# Tuning a minibinder against a bacterial phage-related protein

An arginine stands out on one helix of this target, a phage-related protein from bacteria, flanked in sequence by another arginine and a glutamate. Farther along the helix come a glycine, a tyrosine and histidines, so the site mixes charged, aromatic and nonpolar surfaces.

Target sequence: MKRIFFVDGSLADLQRFPLQARREAGYQLHRVQHGEMPFDWKPMPDVGMGVRELRIKDTERIYRILYIAKFKEAIYVLHCFQKKSQATNYHDLELAKKRYKSEVSRRKNDSEF

Starting minibinder, 66 residues: SDVDNRRAIDAMQHYLEFETDDQGLLDRVKEIRREKDDPEEVIERIFEAAPGYLRKSPVMMLILPQ

Co-folded model of the target and the binder:
Amino acid sequence: MKRIFFVDGSLADLQRFPLQARREAGYQLHRVQHGEMPFDWKPMPDVGMGVRELRIKDTERIYRILYIAKFKEAIYVLHCFQKKSQATNYHDLELAKKRYKSEVSRRKNDSEF
Amino acid sequence: SDVDNRRAIDAMQHYLEFETDDQGLLDRVKEIRREKDDPEEVIERIFEAAPGYLRKSPVMMLILPQ
């Protein structure tokens, strides 16, 4: 089972999702840790290579969880947010890009096995 | 929904089966699922049965209401 890390405030943001969305997120992330694909996902190459979006429907709302899937030892959750307008979500995507670059750089400096 | 709760319960059980070889705990989880009809009660009982070090996973931390 892969380890999971939550970058910066991403766990806190996920914990503020409505209860049913949080439970679905827990279930889907558990599947990803075991090498399975989420039920509803797409690649997000504009955020970074190997980044995927897990999508969760809860009533009329869609929640997006961006994570790095390409590393063997772990998945890294970059950012969790509700799907809204393109203008609003631009800032969410820019935050995820920033966290991706930071995490890839940190891992490169620390990865000596 | 009931489907989401059932998926959460399956994930809790699968996580525990992967992380520990404590057969007493795993048998307790199966018993809870057989004897309780309310998915919310099943979730609570499984969480209460798990030792503290197993409660730190995303599955366990995200599934319980506050």
């Amino acid at each position: 089972m892969k380890r999971i890390f939550f970058v910066d405030g991403s766990l806190a943001d996920l914990q503020r999702f409505p209860l049913q969305a949080r439970r679905e997120a827990g279930y889907q992330l558990h599947r990803v840790q075991h090498g399975e694909m989420p039920f509803d996902w797409k690649p997000m190459p504009d955020v970074g290579m190997g980044v995927r979006e897990l999508r969760i429907k809860d009533t009329e709302r869609i929640y997006r969880i961006l994570y790095i899937a390409k590393f063997k030892e772990a998945i890294y959750v970059l950012h969790c947010f509700q799907k809204k307008s393109q203008a609003t979500n631009y800032h969410d995507l820019e935050l995820a890009k920033k966290r991706y670059k930071s995490e890839v750089s940190r891992r490169k400096n620390d990865s000596e096995f | 929904s009931d489907v989401d709760n059932r998926r959460a319960i399956d994930a809790m059980q699968h996580y525990l089966e992967f992380e520990t070889d404590d057969q007493g705990l795993l048998d307790r989880v199966k018993e809870i699922r057989r004897e309780k009809d309310d998915p919310e009660e099943v979730i609570e009982r499984i969480f209460e049965a798990a030792p503290g070090y197993l409660r730190k996973s995303p599955v366990m931390m995200l599934i319980l209401p506050q």

All structures and binding outcomes here are a computational model's predictions, and none comes from a measurement. Each design is made from the current lead, meaning the best variant so far, and compared with it.

## Phe18 to Glu

This design replaces Phe18, in the binder's first helix, with an acidic glutamate. The starting binder cannot be placed reliably on the target, so none of its residues has known partners. Predicted binding is essentially unchanged. The variant's placement is also uncertain, which leaves little to conclude about the ring.

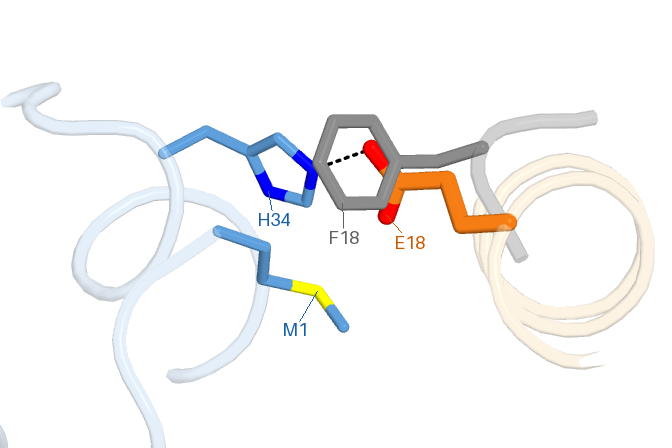
Binder Phe18 to Glu, with the old side chain in gray, the new one in orange, and target Met1 and His34 in blue. Only one of the repeated predictions is pictured each time, with dashes for its possible hydrogen bonds; only those that persist from model to model count as bonds in the text.

## His14 to Tyr

One turn earlier, binder His14 becomes a larger aromatic residue, tyrosine. Predicted binding is reduced. The imidazole's size or hydrogen bonding may matter, but there is no dependable complex to check this against.

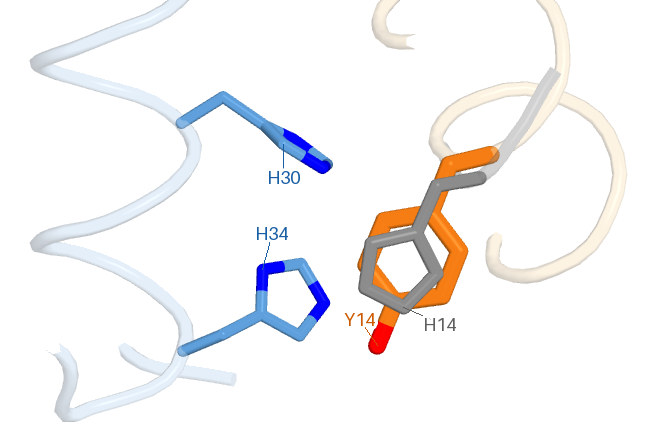
Binder His14 to Tyr, beside target His30 and His34.

## Leu62 to Thr

In the binder's fifth helix, Leu62 gives way to the smaller, more polar threonine. The change reduces predicted binding. Contacts remain unresolved, though lost hydrophobic surface and threonine's lower helix propensity are both plausible causes.

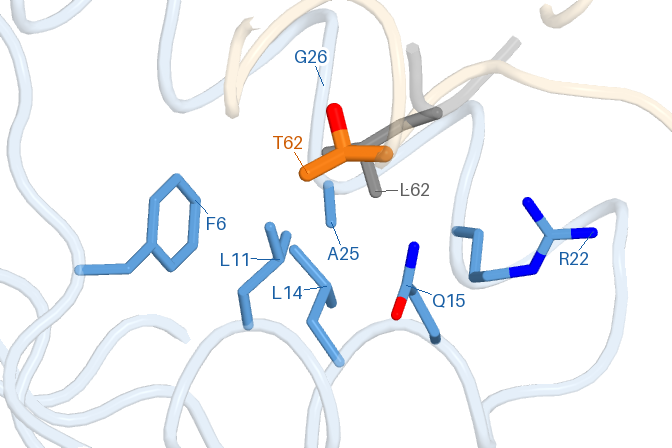
Binder Leu62 to Thr, among target residues including Leu14, Arg22 and Gly26.

## Glu19 to Gln

Glutamine removes the charge of Glu19, in the binder's first helix, while keeping its shape. Predicted binding stays about the same. The complex is still poorly defined, but the negative charge seems dispensable in this background.

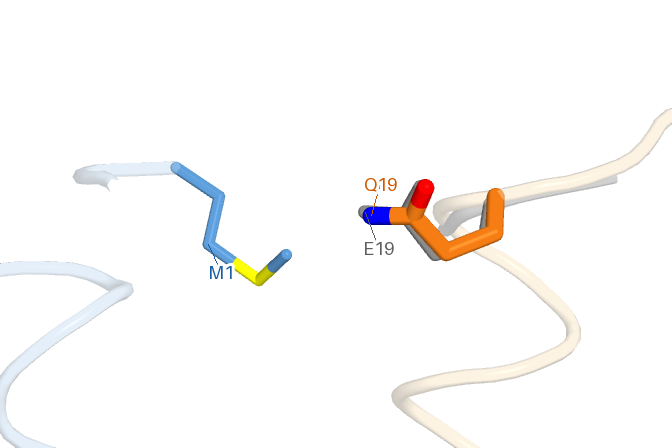
Binder Glu19 to Gln, near target Met1.

## Glu19 to Phe

The same glutamate now becomes a bulky, nonpolar phenylalanine. Here predicted binding is reduced. No trustworthy contacts explain why, although a hydrophobic ring may be a poor fit for a position that was polar.

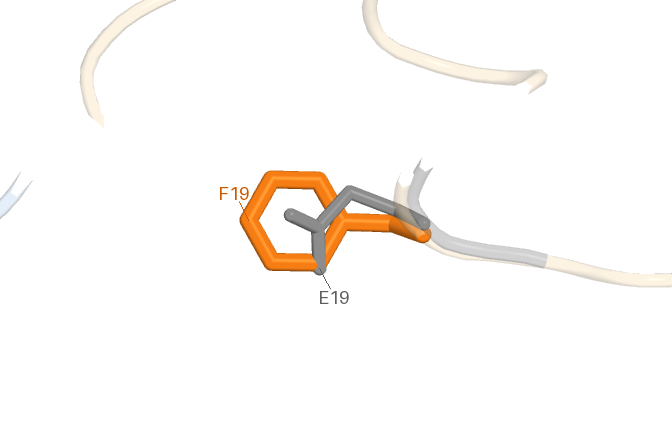
Binder Glu19 to Phe, with the old binder overlaid on the new pose and no target residue close enough to draw.

## Glu40 to Ser

Glu40, in the binder's third helix, is shortened to a neutral serine. The result is reduced predicted binding. An acid could be useful against a site bearing arginines, but with the placement unsettled, that is only an inference.

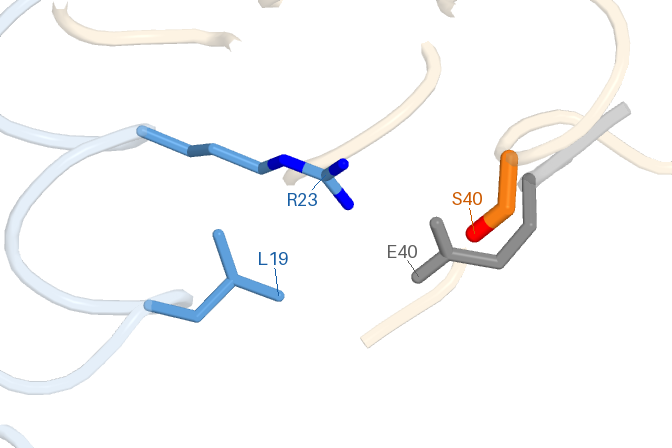
Binder Glu40 to Ser, with target Leu19 and Arg23.

## Ile43 to Lys

Also in the third helix, a charged lysine replaces the binder's hydrophobic Ile43. Predicted binding is reduced relative to the current lead. Lysine might disturb the binder's own packing, though no reliable interface is available to explain the result.

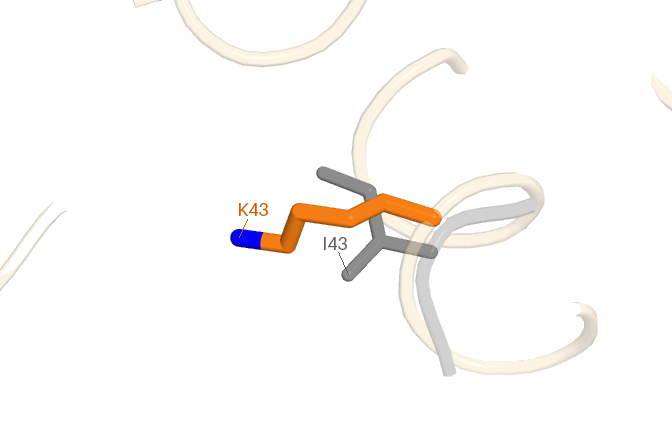
Binder Ile43 to Lys, with the old binder overlaid on the new pose and no target residue within drawing range.

## Glu19 to Lys

Lysine reverses the charge of binder Glu19. This leaves predicted binding effectively unchanged, and the starting sequence remains the current lead. The docking is again uncertain, but the glutamine, phenylalanine and lysine results together suggest that polarity matters more here than charge.

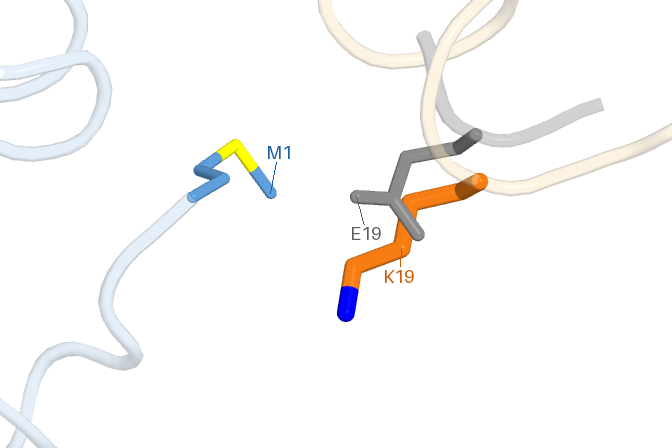
Binder Glu19 to Lys, near target Met1.

## Asp4 to Thr

Near the start of the binder's first helix, Asp4, which has no assignable contacts, becomes threonine. Predicted binding is greatly improved, and this design becomes the current lead.

The binder now has a well-defined position, with Thr4 resting against target Arg23 and Glu24 and hydrogen bonding to Glu24. Aspartate would probably repel that glutamate, whereas threonine offers it a hydroxyl donor and adds a methyl group for packing.

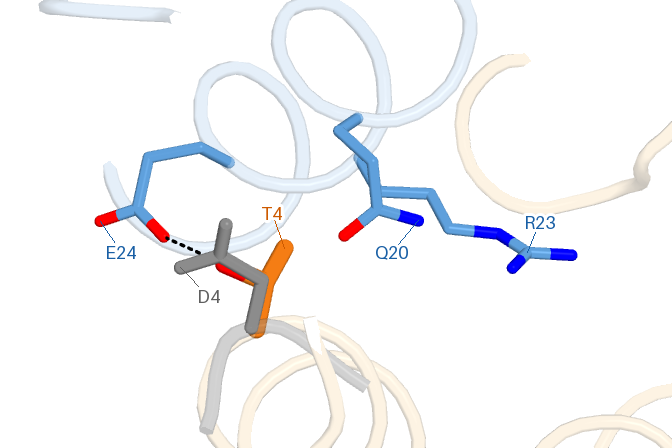
Binder Asp4 to Thr, with target Gln20, Arg23 and Glu24.

## Pro65 to Glu

With Thr4 carried forward, glutamate replaces Pro65 in the binder's terminal loop. The proline touches target Leu19, and its backbone hydrogen bonds to target Arg22. Predicted binding is reduced. Glu65 still meets Leu19, but the backbone bond is gone, suggesting that proline's rigidity holds the tail in position for Arg22.

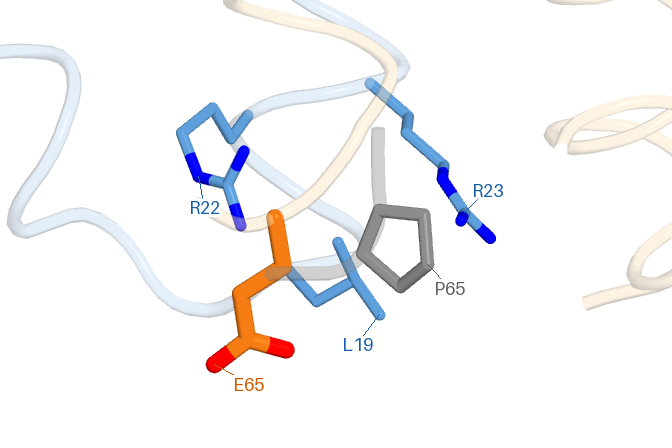
Binder Pro65 to Glu, with target Leu19, Arg22 and Arg23.

## His14 to Lys

In the current lead, binder His14 hydrogen bonds to target His30 and lies against both His30 and His34. Changing it to lysine sharply reduces predicted binding.

Lys14 retains only a packing contact with His30. Elsewhere, binder Val59 loses its contact with His30, and binder Ile63 its packing against target Arg23. Since tyrosine also fares worse in the starting background, histidine's compact polar ring seems particularly well matched to this spot.

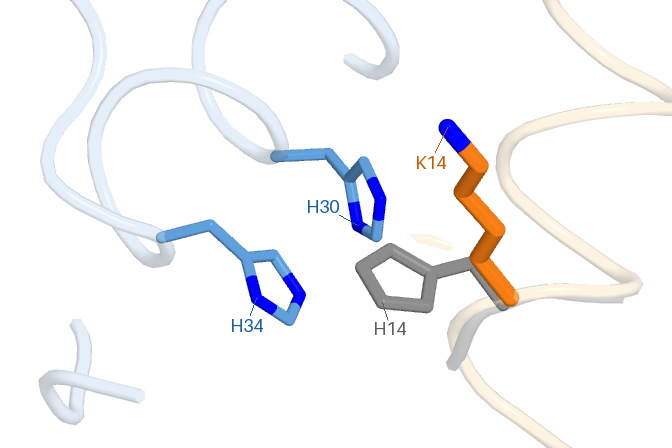
Binder His14 to Lys, beside target His30 and His34.

## Pro58 to Ile

Pro58, in the binder's fifth helix, sits against the target's strand residues Ile4 and Phe6. With isoleucine in its place, predicted binding is greatly reduced.

Ile58 reaches the same partners, yet binder Thr4 loses its hydrogen bond to target Glu24, and binder Leu62 and Ile63 lose their packing against target Arg22 and Arg23, respectively. Proline probably sets a backbone geometry that helps seat the wider interface.

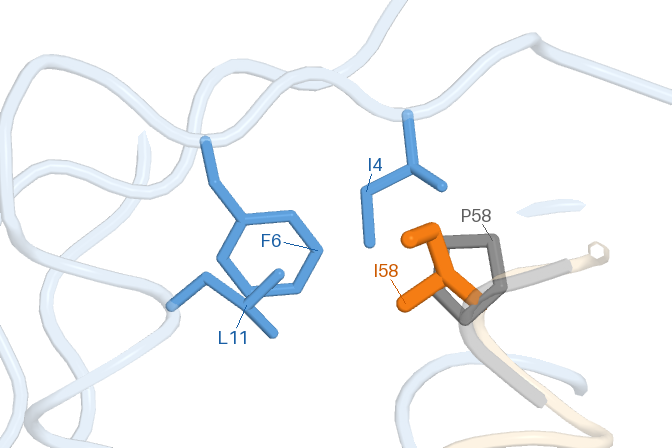
Binder Pro58 to Ile, with target Ile4, Phe6 and Leu11.

## Thr4 to Leu

Leucine replaces binder Thr4, which contacts target Arg23 and Glu24 and hydrogen bonds to the latter. Predicted binding is reduced by a wide margin.

Leu4 touches target Gln20 and Glu24 without the hydrogen bond or the Arg23 contact, and binder His14 no longer packs against target His30. Taken with aspartate, this points to a preference for a small, neutral, polar side chain.

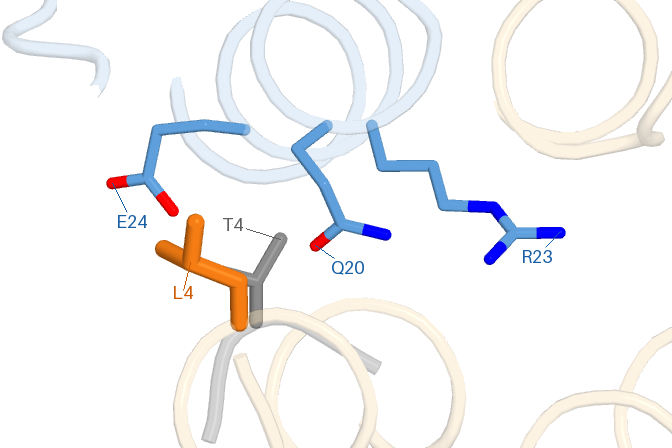
Binder Thr4 to Leu, with target Gln20, Arg23 and Glu24.

## Leu62 to Tyr

Binder Leu62 nestles against target Leu14, Arg22 and Gly26, with a backbone hydrogen bond to Arg22. Substituting tyrosine strongly reduces predicted binding, and the binder can no longer be placed reliably. Tyrosine is likely too bulky or polar for this patch, while the earlier threonine may be too small to fill it.

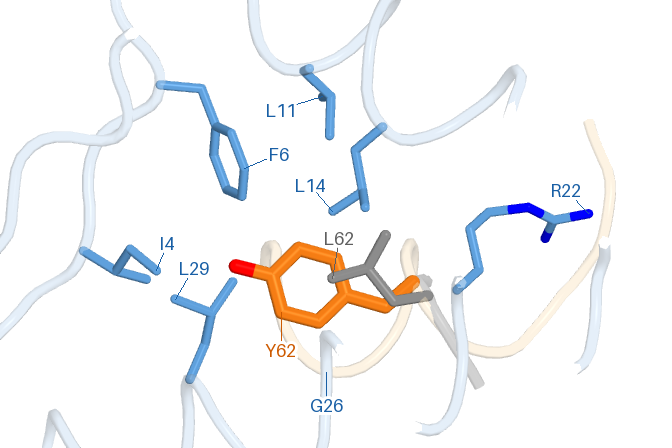
Binder Leu62 to Tyr, among target residues including Phe6, Leu14, Arg22 and Gly26.

## Asn5 to Thr

This design puts threonine in place of Asn5, which hydrogen bonds from the binder's first helix to target Gln20 and Arg23. Predicted binding is reduced. Thr5 only grazes those residues, and binder Ile63 loses its packing against Arg23. Asparagine's amide apparently has a reach that the shorter threonine lacks.

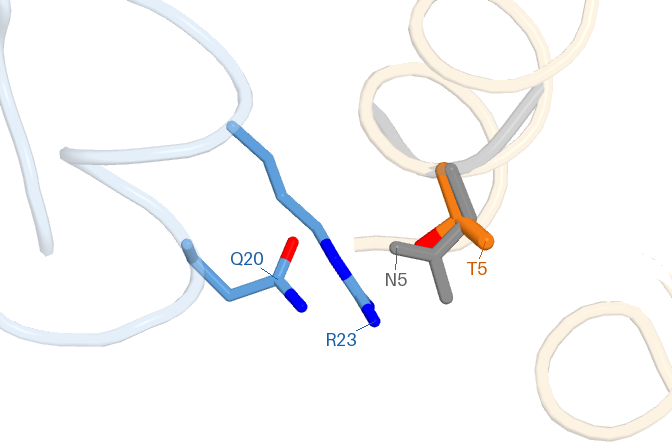
Binder Asn5 to Thr, with target Gln20 and Arg23.

## Phe18 to Lys

Binder Phe18, which lies against target Met1 and His34 in the current lead, becomes lysine. The swap reduces predicted binding.

Lys18 makes only glancing contact with His34. Binder Tyr15 picks up Met1, but Thr4 loses its hydrogen bond to target Glu24. The ring probably supplies useful packing surface, and the neutral result with glutamate may reflect a starting binder that has no settled interface to lose.

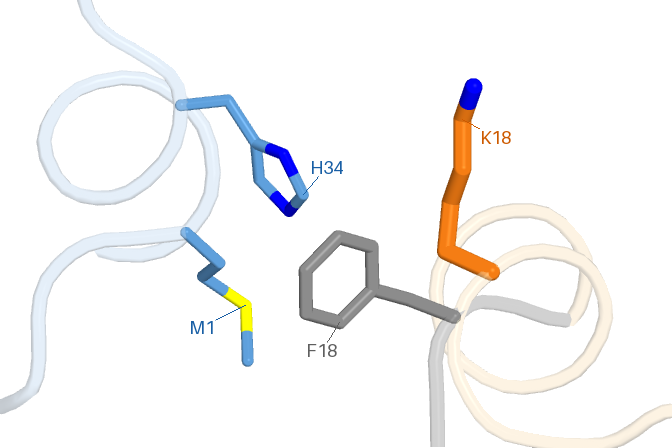
Binder Phe18 to Lys, with target Met1 and His34.

## Ile63 to Tyr

Tyrosine replaces Ile63 in the binder's fifth helix, a residue that leans on target Arg23 and hydrogen bonds to it through the backbone. Predicted binding is greatly improved, making this design, with Thr4 and Tyr63, the current lead.

Tyr63 keeps the Arg23 interactions, covers target Gly26 and hydrogen bonds to the backbone of target Gly26 and Tyr27. Glycine has no side chain, so it likely leaves a hollow that a ring fills better than isoleucine does.

Other contacts shift too. Target Arg3 gains packing from binder Phe18 and a salt bridge with Glu19, and binder Pro58 reaches target Leu11. Meanwhile, target Glu24 loses its hydrogen bond with binder Thr4 and its salt bridge with Arg7, and binder His14 parts from target His34.

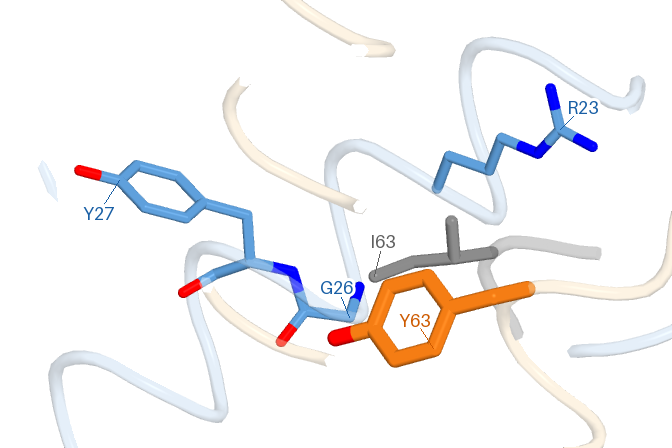
Binder Ile63 to Tyr, with target Arg23, Gly26 and Tyr27.

## Tyr63 to Phe

Phenylalanine keeps the ring of binder Tyr63 but drops the hydroxyl that bonds to the target backbone at Gly26 and Tyr27. Predicted binding is improved, and this design takes over as the current lead.

Phe63 retains the backbone bond to target Arg23 and lies across Arg23, Gly26 and Tyr27. Binder Arg7 regains its salt bridge with target Glu24, binder His14 returns to target His34, and binder Tyr15 touches target Met1. The Phe18 and Glu19 contacts with target Arg3 disappear, as does the one between binder Ala8 and Arg23. The ring seems to be the valuable part, and the hydroxyl may cost more to accommodate than its hydrogen bonds repay.

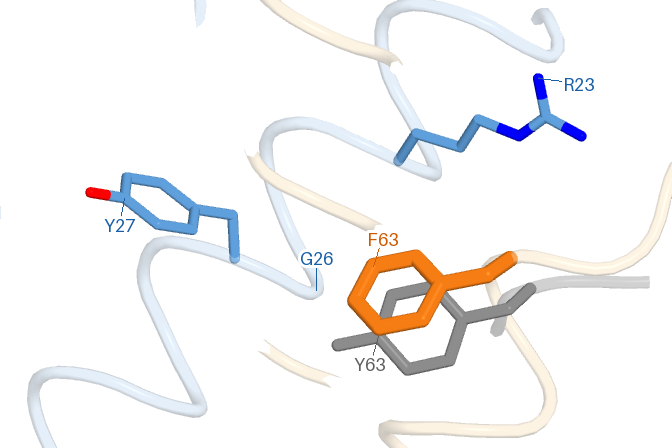
Binder Tyr63 to Phe, with target Arg23, Gly26 and Tyr27.

## What this target wants from a binder

The best design in the series combines Asp4 to Thr with Ile63 to Phe. Its predicted binding is greatly improved over the start, and its interface is modelled with confidence.

Final sequence: SDVTNRRAIDAMQHYLEFETDDQGLLDRVKEIRREKDDPEEVIERIFEAAPGYLRKSPVMMLFLPQ

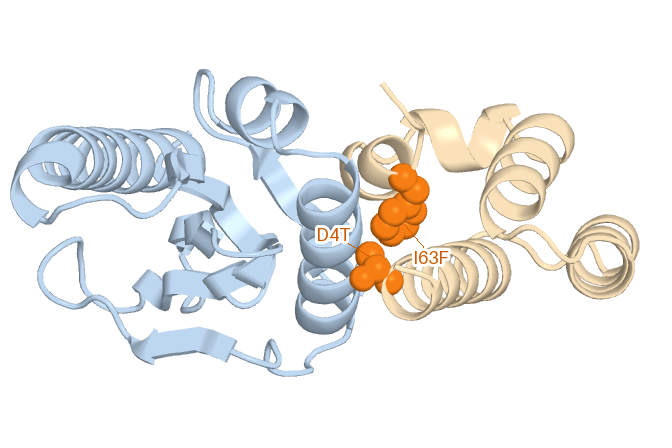
The whole final complex, with the target in pale blue, the binder in pale orange and the side chains that differ from the start as orange spheres.

Along the binder's first helix, the predictions favor closely matched polar residues. Small, neutral Thr4 fits beside target Gln20, Arg23 and Glu24, even though its hydrogen bond is absent from the final model. Binder Asn5 offers an amide to Gln20 and Arg23, and Arg7 a positive charge to Glu24. Farther along, rings are preferred: binder His14 against target His30 and His34, and binder Phe18 against target Met1 and His34. From the third helix, acidic Glu40 forms a salt bridge with target Arg23.

On the fifth helix, the predictions favor nonpolar residues of the right shape: Pro58 against target Phe6, Leu62 against target Leu14 and Arg22, and Phe63 over target Arg23, Gly26 and Tyr27. Binder Val59 and Met60 add packing around target His30, though no design tests them. The binder's backbone at Phe63 and Leu64 hydrogen bonds to target Arg23 and Arg22, respectively.

The predictions argue against aspartate or leucine at binder position 4, shortening Asn5 or Glu40, and replacing His14, Leu62, Pro58 or Pro65. They also disfavor lysine at positions 18 and 43 and phenylalanine at 19, where a polar residue of either charge appears acceptable.